Nanobody variants against an XRE family transcriptional regulator

The target is a DNA-binding transcriptional regulator of the XRE family, from Bacillota.

Target sequence: MAVSYNGLWKILIDKNLQKKDLTEQLNISSTTIAKMGKEEQVSMNVLERICTYLDCNIGDIMRFEKEEKSNGSK

Starting nanobody sequence, numbered consecutively rather than by an antibody scheme: QVQLQESGGGLVQAGGSLRLSCAASGSTSSIIRIGWYRQAPGKEREFVAAIFLRGRTTYRDSVKGRFTISRDNAKNTVYLQMNSLKPEDTAVYYCAAVAMLGATATRYWGQGTQVTVSS

Predicted structure:
């Protein structure tokens, strides 16, 4: 099952924040951010830190998607 | 590990101004976000404003242009300048901070300060 982080990217734009705010302030590695950009799973601890920082719930930053959507991506 | 103390609340006429202060103590170098929430009687606590470690600010739409959040790092204090106050701004205002302890982000709350705006 694919993971989408589109909610996270939208929230960062809305709050005028950048991916580097996550890496620098939440101790999230650039490798972990790259995984999220590739729609790969990350630890629940990473997701919890992001939600506390942004004052939101996990459903606001990510969702699971059906795999036929990932097959259509290039 | 973070203690927050609000001050500056009170009674003010509509159209007036107040400045709230939030003094942080304890592990203050670990704070990555600090800001303000408010709660009116019978309503849920709602976001007002926040300032992030790198200085970026965000506001509730209804207070944009009237409220300004700022930070004095030398005093570990965050301010909320509230101008053009309206009766609907009446609430208990709470300071809240997010701090990193190792790999854990934790939210801390102050005790609140009452703001009352009379018409």
């Amino acid at each position: 099952m694919a993971v989408s982080y589109n909610g996270l990217w939208k929230i960062l734009i809305d709050k005028n924040l950048q991916k580097k705010d996550l890496t620098e302030q939440l101790n999230i590695s650039s490798t972990t951010i790259a995984k999220m950009g590739k729609e790969e799973q990350v630890s629940m601890n990473v997701l919890e830190r992001i939600c506390t920082y942004l004052d939101c719930n996990i459903g606001d930053i990510m969702r699971f998607e059906k795999e036929e959507k990932s097959n259509g991506s290039k | 590990q973070v203690q927050l103390q609000e001050s500056g609340g009170g009674l003010v006429q509509a159209g007036g101004s107040l400045r709230l202060s939030c003094a942080a103590s304890g592990s203050t170098s670990s704070i990555i976000r600090i800001g303000w929430y408010r709660q009116a009687p019978g309503k849920e606590r709602e976001f007002v404003a926040a300032i992030f470690l790198r200085g970026r600010t965000t506001y509730r739409d209804s207070v944009k242009g009237r409220f300004t959040i700022s930070r004095d790092n030398a005093k570990n204090t965050v301010y909320l300048q509230m101008n053009s106050l309206k009766p609907e701004d009446t609430a208990v205002y709470y300071c809240a901070a997010v701090a990193m302890l190792g790999a854990t982000a934790t939210r801390y709350w102050g005790q609140g300060t009452q703001v009352t705006v009379s018409s």

Every structure and every change in binding described here comes from computation, not from measurement.

1. With the starting nanobody as the baseline, what do the swaps Phe52Trp and Ala105Trp do? Prediction: The mutant is expected to be a far weaker binder. In the baseline, Phe52 in CDR2 rests against the target's Leu17 and Tyr53, while Ala105 in CDR3 fits against the target's Arg49 and Thr52. Tryptophan may be too bulky for either site, but the mutant cannot be placed reliably on the target, so crowding is only an inference.

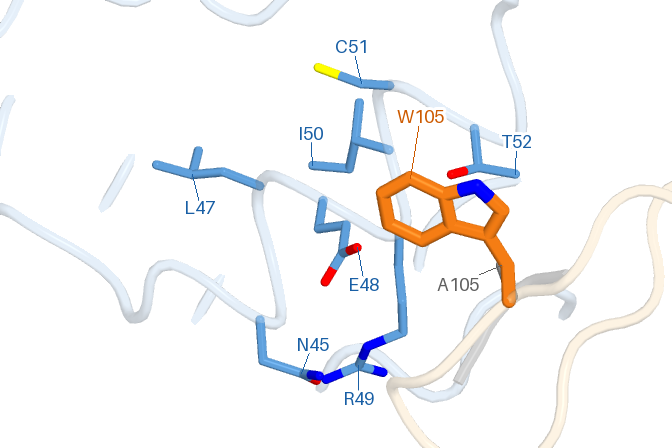
Ala105Trp overlaid on the baseline pose, with the old side chain in gray, the new one in orange and target residues, including Arg49 and Thr52, in blue. Here and below, any dashes link polar atoms that lie close in one sampled model; the text counts only contacts that most of the models share.

2. What if CDR3 takes Ala103Asn and Ala105Val? Prediction: These swaps are predicted to diminish binding. Ala103 hydrogen-bonds to the target's Arg49 through its backbone, which asparagine could in principle also do. Valine adds a branch where Ala105 lies against the target's Arg49 and Thr52, possibly straining a close fit, though no dependable structure of the mutant complex is available to check this.

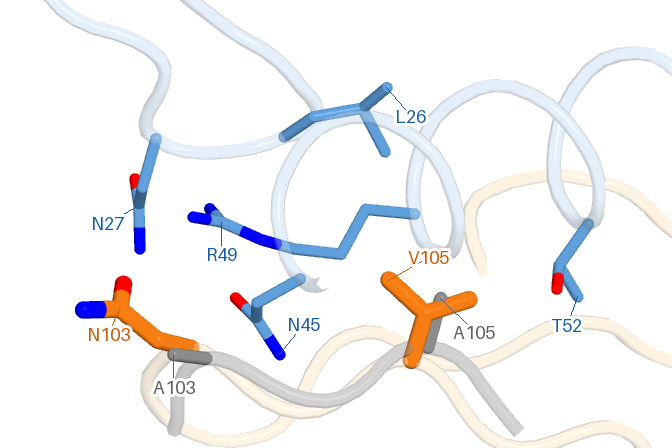
Ala103Asn and Ala105Val beside the target's Asn27, Asn45, Arg49 and Thr52.

3. How does Ile32Tyr fare together with Leu53Thr? Prediction: This mutant is predicted to bind much more weakly. Ile32 in CDR1 touches the target's Gln25 and Tyr53, and Leu53 in CDR2 leans on the same glutamine. A large aromatic ring may not fit where isoleucine does, but the new binding geometry is uncertain and this mutant alone cannot separate the swaps.

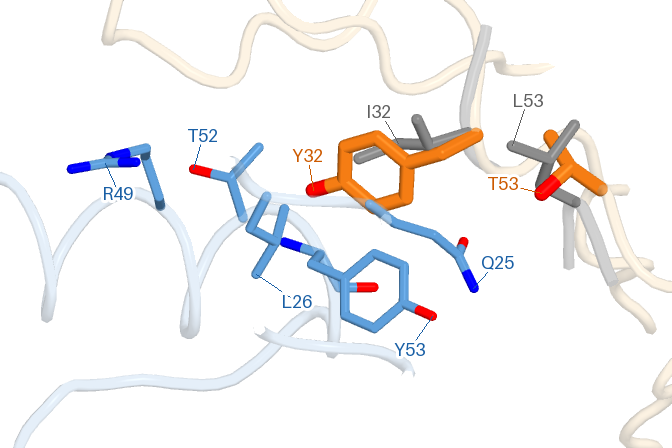
Ile32Tyr and Leu53Thr superimposed on the baseline pose, near the target's Gln25, Leu26 and Tyr53.

4. What happens with two tyrosines in CDR3, Met100Tyr and Ala105Tyr? Prediction: The pair is predicted to destabilize the complex severely. The flexible Met100 lies along the target's Leu26 and Arg49, and the small Ala105 meets that arginine too. Rigid rings plausibly need more room than this helical surface offers, although the model gives no trustworthy picture of where they go.

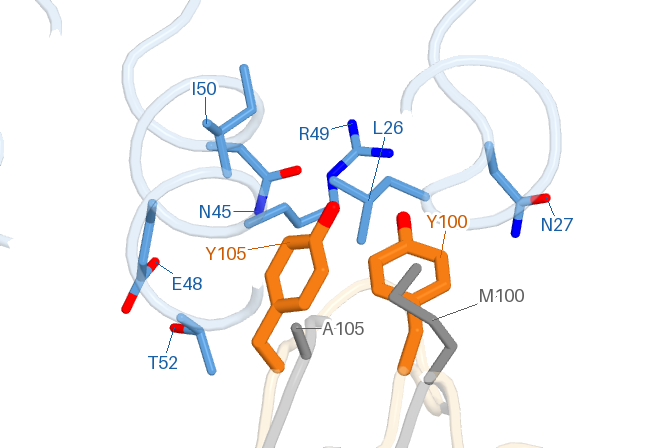
Met100Tyr and Ala105Tyr set onto the baseline pose, with the target's Leu26, Arg49 and Thr52.

5. What comes of combining Ile32Tyr with Ala103Asp? Prediction: A much weaker binder is expected, with no well-defined position on the target. Aspartate might seem a natural partner for the target's Arg49, to which the Ala103 backbone bonds, but no benefit shows. Both mutants carrying Tyr32 fare badly, which suggests, without proving it, that the spot beside the target's Gln25 and Tyr53 suits isoleucine better.

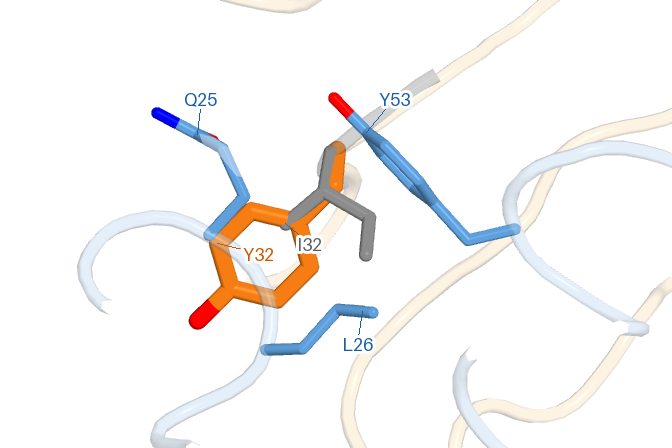
Ile32Tyr next to the target's Gln25, Leu26 and Tyr53.

6. How does the nanobody respond to Arg54Gln and Arg107Leu? Prediction: It is predicted to bind more weakly. Arg54 in CDR2 forms salt bridges with the target's Asp21 and Glu24, despite lying near the target's positive Lys20. Arg107 in CDR3 pairs with the target's Asp55 and hydrogen-bonds to the target backbone at Thr52. Neutral side chains cannot keep the salt bridges, a likely cost, although the mutant's own contacts are unresolved.

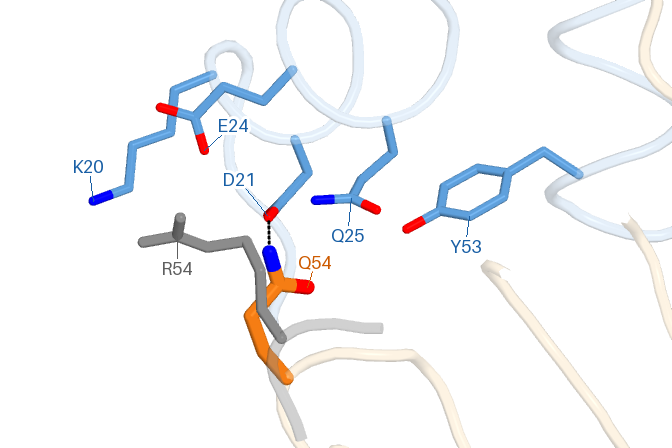
Arg54Gln with the target's Lys20, Asp21 and Glu24.

7. What is the effect of Leu53Thr and Arg56Ile, both in CDR2? Prediction: Together they are predicted to boost binding. Thr53 stays against the target's Gln25 and adds a hydrogen bond that leucine's side chain cannot make. Ile56 gives up arginine's bond to the target backbone at Asn16 but still covers the target's Asn16 and Leu17. A polar partner for the glutamine and a nonpolar one for the leucine may outweigh that loss, along with the loss of Arg54's salt bridge to the target's Glu24. Both swaps enter the baseline.

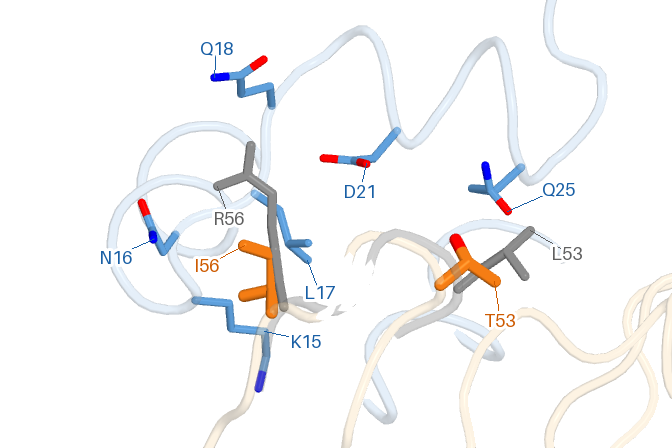
Leu53Thr and Arg56Ile alongside the target's Asn16, Leu17 and Gln25.

8. Where do Phe52Thr and Arg107Leu lead? Prediction: They are predicted to diminish binding sharply, and no convincing complex emerges. Threonine offers much less surface than Phe52 spreads over the target's Leu17 and Tyr53. Leucine can reproduce neither Arg107's salt bridge to the target's Asp55 nor its bond to the target backbone at Thr52. Weakening both loops at once may be more than the interface can absorb.

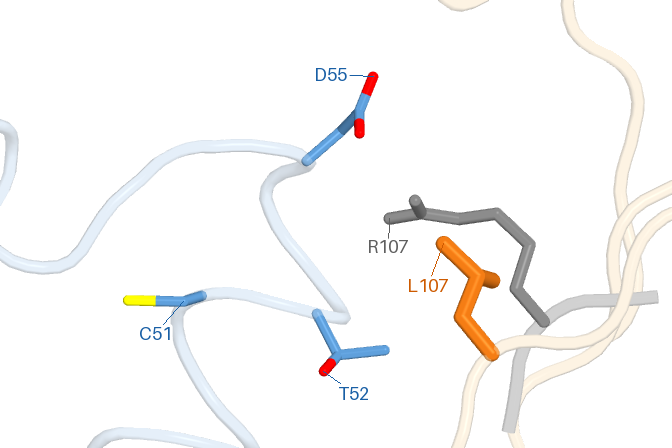
Arg107Leu near the target's Cys51, Thr52 and Asp55.

9. What about Ile32Leu with Phe52Tyr? Prediction: The mutant is expected to be a weaker binder. Both new residues keep the old target neighbors, Gln25 and Tyr53 for Leu32, and Leu17 and Tyr53 for Tyr52. Elsewhere, the binder's Thr53 no longer fits closely against Gln25, and Arg33 replaces Arg107 in bonding to the target backbone at Thr52. These shifts hint at a subtly altered fit but do not clearly explain the result.

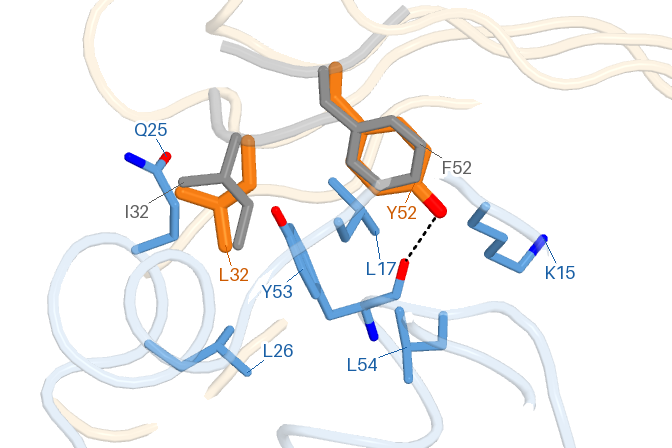
Ile32Leu and Phe52Tyr among the target's Leu17, Gln25 and Tyr53.

10. How do Thr58Asp and Val98Gln affect the complex? Prediction: They are predicted to destabilize it greatly. Thr58 in CDR2 touches the target's Lys15, a reasonable neighbor for an acid, while Val98 in CDR3 sits against the target's Thr52. Exchanging a compact nonpolar valine for a longer, polar glutamine seems the likelier problem, but without a reliable pose that remains a chemical guess.

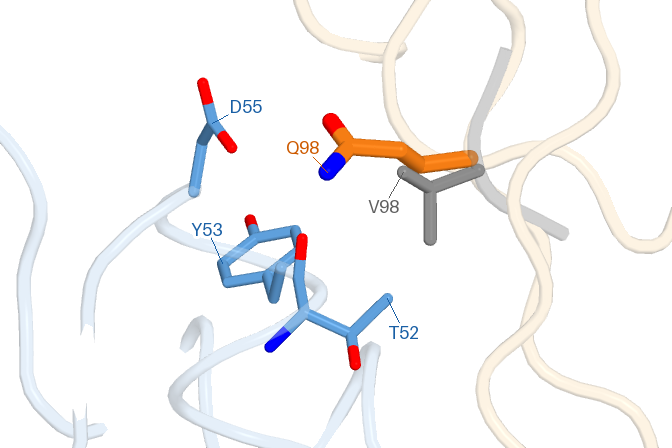
Val98Gln overlaid on the baseline pose, beside the target's Thr52, Tyr53 and Asp55.

11. What follows from Phe52Ile and Arg107Ser? Prediction: Binding is expected to stay about the same. Ile52 reaches the target's Leu17 but no longer its Tyr53, and Ser107 only grazes the target's Thr52, with no salt bridge to Asp55. The binder's Thr53 moves its hydrogen bond from the target's Gln25 to Tyr53. Arg54 leaves the target's like-charged Lys20 and bonds to its backbone at Asn16, while Met100 parts from its Arg49. The gains may offset the losses, and the baseline is unchanged.

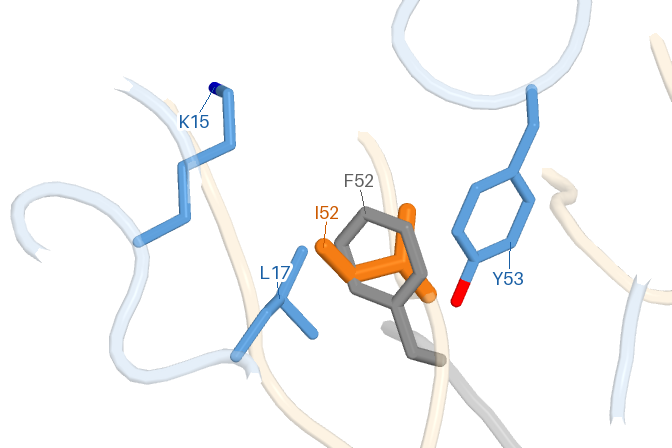
Phe52Ile with the target's Lys15, Leu17 and Tyr53.

12. What if Phe52Tyr is paired with Thr58Asp? Prediction: This mutant is predicted to bind more tightly. Tyr52 lies on the target's Leu17 and Tyr53, as phenylalanine does. Asp58 turns a simple touch on the target's Lys15 into a salt bridge. That charge pairing is the most apparent explanation, though neither swap is tested alone and each also appears in a poorer mutant. Both are carried into the new baseline.

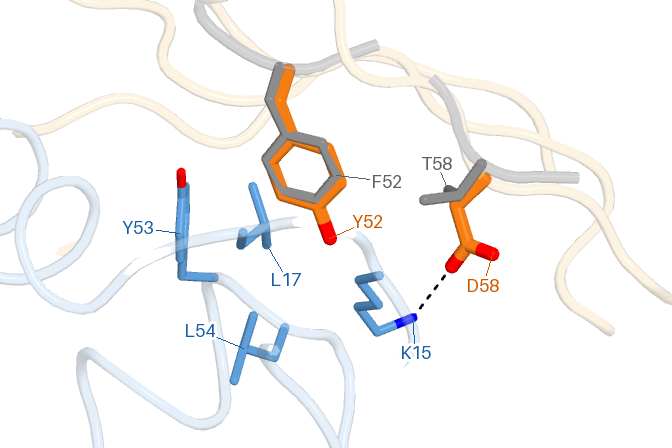
Phe52Tyr and Thr58Asp facing the target's Lys15, Leu17 and Tyr53.

13. How does CDR3 take Met100Gln and Ala103Gln? Prediction: The result is expected to be a weaker binder. Met100 now contacts the target's Leu26 and Asn27, whereas Gln100 retains only Leu26. Gln103 keeps the backbone bond to the target's Arg49 and adds hydrogen bonding with that arginine and the target's Asn45, and the binder's Ile32 gains contact with Leu26. The added bonds may not repay the cost of taking polar groups out of water and removing methionine from a leucine neighbor.

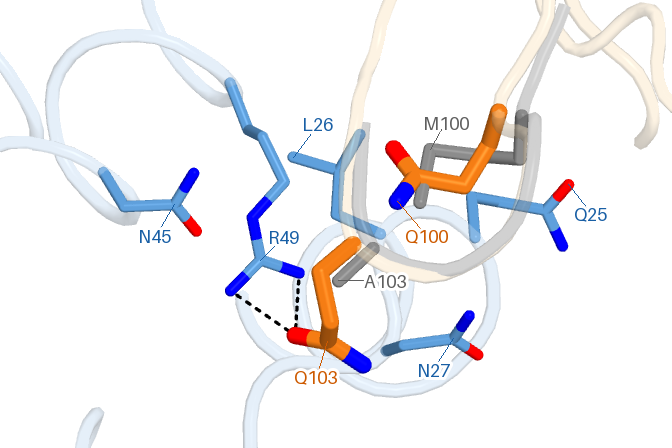
Met100Gln and Ala103Gln near the target's Leu26, Asn27, Asn45 and Arg49.

14. What do Ile32Ser and Arg33Phe do in CDR1? Prediction: They are predicted to diminish binding drastically, leaving the nanobody's placement in doubt. Serine is probably too small and polar to stand in for Ile32 against the target's Gln25 and Tyr53. Arg33 both leans on that tyrosine and hydrogen-bonds to its backbone, and a phenyl ring cannot supply the bond. Either loss could matter.

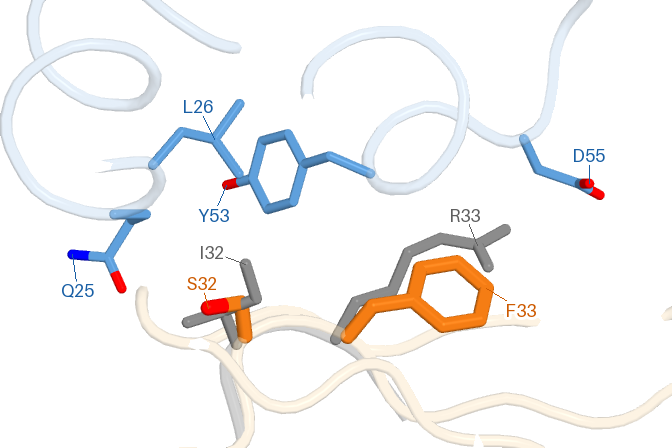
Ile32Ser and Arg33Phe superimposed on the baseline pose, with the target's Gln25, Tyr53 and Asp55.

15. How does a mutant with Tyr52Phe and Ala103Asn compare? Prediction: It is expected to be a stronger binder. The restored Phe52 keeps the target's Leu17 and Tyr53 as neighbors, so the hydroxyl appears dispensable. Asn103 preserves the backbone bond to the target's Arg49 and also settles against that residue. In addition, Arg33 bonds to the target backbone at Leu54, and Arg107 rests against the target's Asp55. Ala103Asn is evidently acceptable here, which casts suspicion on Ala105Val in mutant 2. This mutant becomes the baseline.

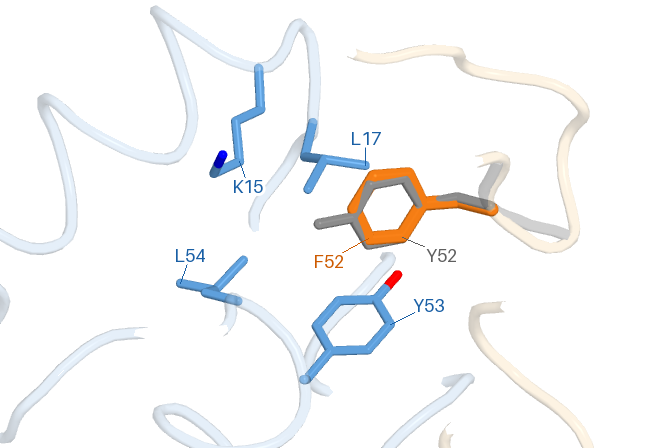
Tyr52Phe beside the target's Leu17, Tyr53 and Leu54.

16. What results from Arg33Asp and Arg54Met? Prediction: The nanobody is predicted to bind far more weakly. Arg33 donates hydrogen bonds to the target backbone at Tyr53 and Leu54, which an aspartate side chain cannot do. Methionine would avoid Arg54's repulsion from the target's Lys20, but would also forfeit its salt bridge to the target's Asp21. These costs are inferred from the baseline, since the mutant has no credible bound arrangement.

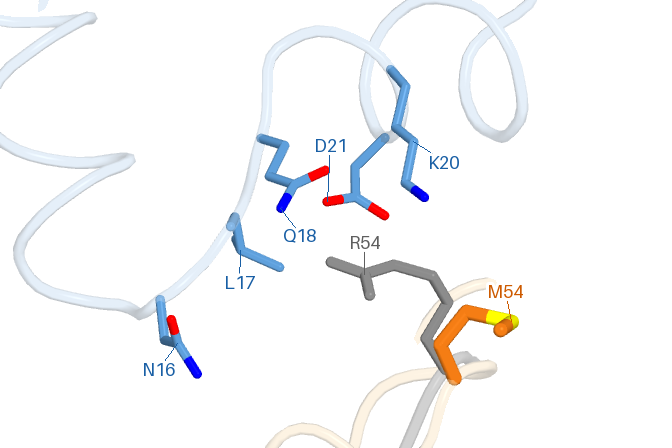
Arg54Met set onto the baseline pose, near the target's Asn16, Lys20 and Asp21.

17. And what of Arg33Ser with Asp58Glu? Prediction: This combination is predicted to destabilize the complex markedly. Glutamate keeps the charge that Asp58 presents to the target's Lys15, although with a longer reach. Serine is probably too short to bond to the target backbone at Tyr53 and Leu54. The new contacts cannot be established, but every mutant lacking Arg33 fares very poorly, which points toward that swap.

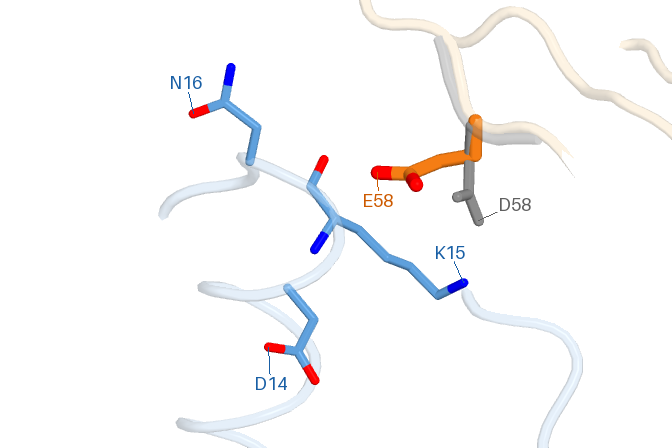
Asp58Glu overlaid on the baseline pose, with the target's Asp14, Lys15 and Asn16.

18. What happens when CDR3 receives Met100Leu and Ala105Leu? Prediction: A far weaker binder is expected. Leu100 holds on to the target's Leu26 but loses Asn27, while Leu105 reaches Leu26 as well as the target's Arg49 and Thr52. Meanwhile, Asn103 loses its backbone bond to Arg49, Arg33 its bond to the target's Leu54, and Arg54 its packing against the target's Lys20. The added bulk may nudge the nanobody out of position, disturbing contacts in all three loops.

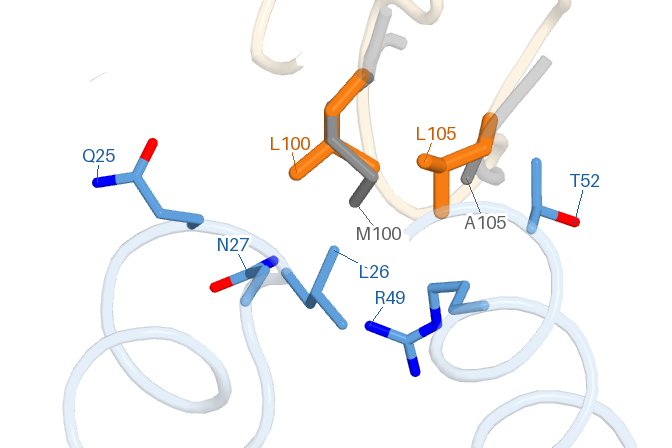
Met100Leu and Ala105Leu among the target's Leu26, Asn27, Arg49 and Thr52.

19. What is the outcome of Arg54Lys and Asn103Tyr? Prediction: The mutant is predicted to bind about as tightly as the baseline. Lys54 keeps the salt bridge to the target's Asp21 and also pairs with its Glu24, while remaining near its like-charged Lys20. Tyr103 maintains the backbone bond and packing with the target's Arg49 and extends to its Asn27, but Arg107 sits less snugly on the target's Asp55. The main interactions survive, which may explain the even result, and the swaps are not kept.

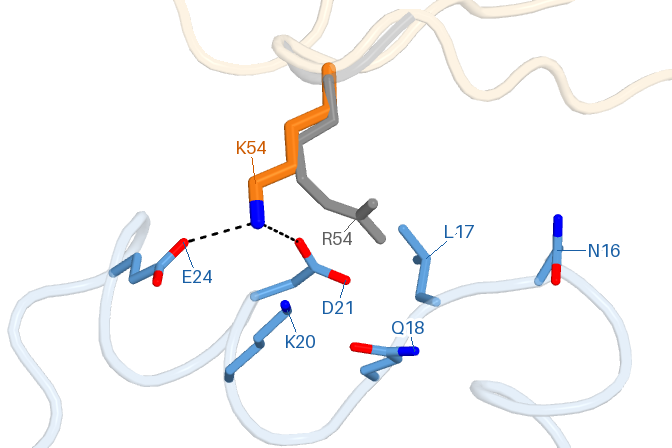
Arg54Lys next to the target's Lys20, Asp21 and Glu24.

Which design comes out best? It is mutant 15, which is predicted to bind far more tightly than the starting nanobody and has a confidently modelled interface. It carries Leu53Thr, Arg56Ile, Thr58Asp and Ala103Asn, with the original phenylalanine back at position 52.

Final sequence: QVQLQESGGGLVQAGGSLRLSCAASGSTSSIIRIGWYRQAPGKEREFVAAIFTRGITDYRDSVKGRFTISRDNAKNTVYLQMNSLKPEDTAVYYCAAVAMLGNTATRYWGQGTQVTVSS

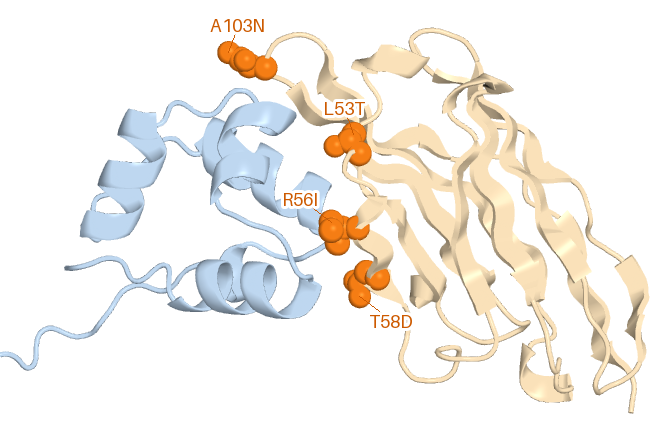
The whole final complex, with the target in pale blue, the nanobody in pale orange and the side chains that differ from the start as orange spheres.

What does this target want from a binder? In CDR2, the predictions favor nonpolar cover for the target's Leu17, supplied by Phe52 and Ile56, with matched polar partners around it. These are threonine at 53 for the target's Gln25, arginine or lysine at 54 for its Asp21, and aspartate at 58 for its Lys15. In CDR1, they favor Ile32 against the target's Gln25 and Tyr53, and Arg33 bonding to the target backbone.

In CDR3, the predictions favor compact Val98 and Ala105 at the target's Thr52, and flexible Met100 at its Leu26 and Asn27. Position 103 bonds to the target's Arg49 through its backbone and can accommodate asparagine or tyrosine. Framework Tyr37 and Arg107 engage the target's Asp55, although serine at 107 is tolerated alongside Ile52.

The predictions argue against enlarging Ala105, replacing Ile32, Arg33 or Met100, neutralizing position 54, or placing glutamine at 98 or leucine at 107. Because every mutant carries two swaps, each of these single-position preferences is an inference from combinations.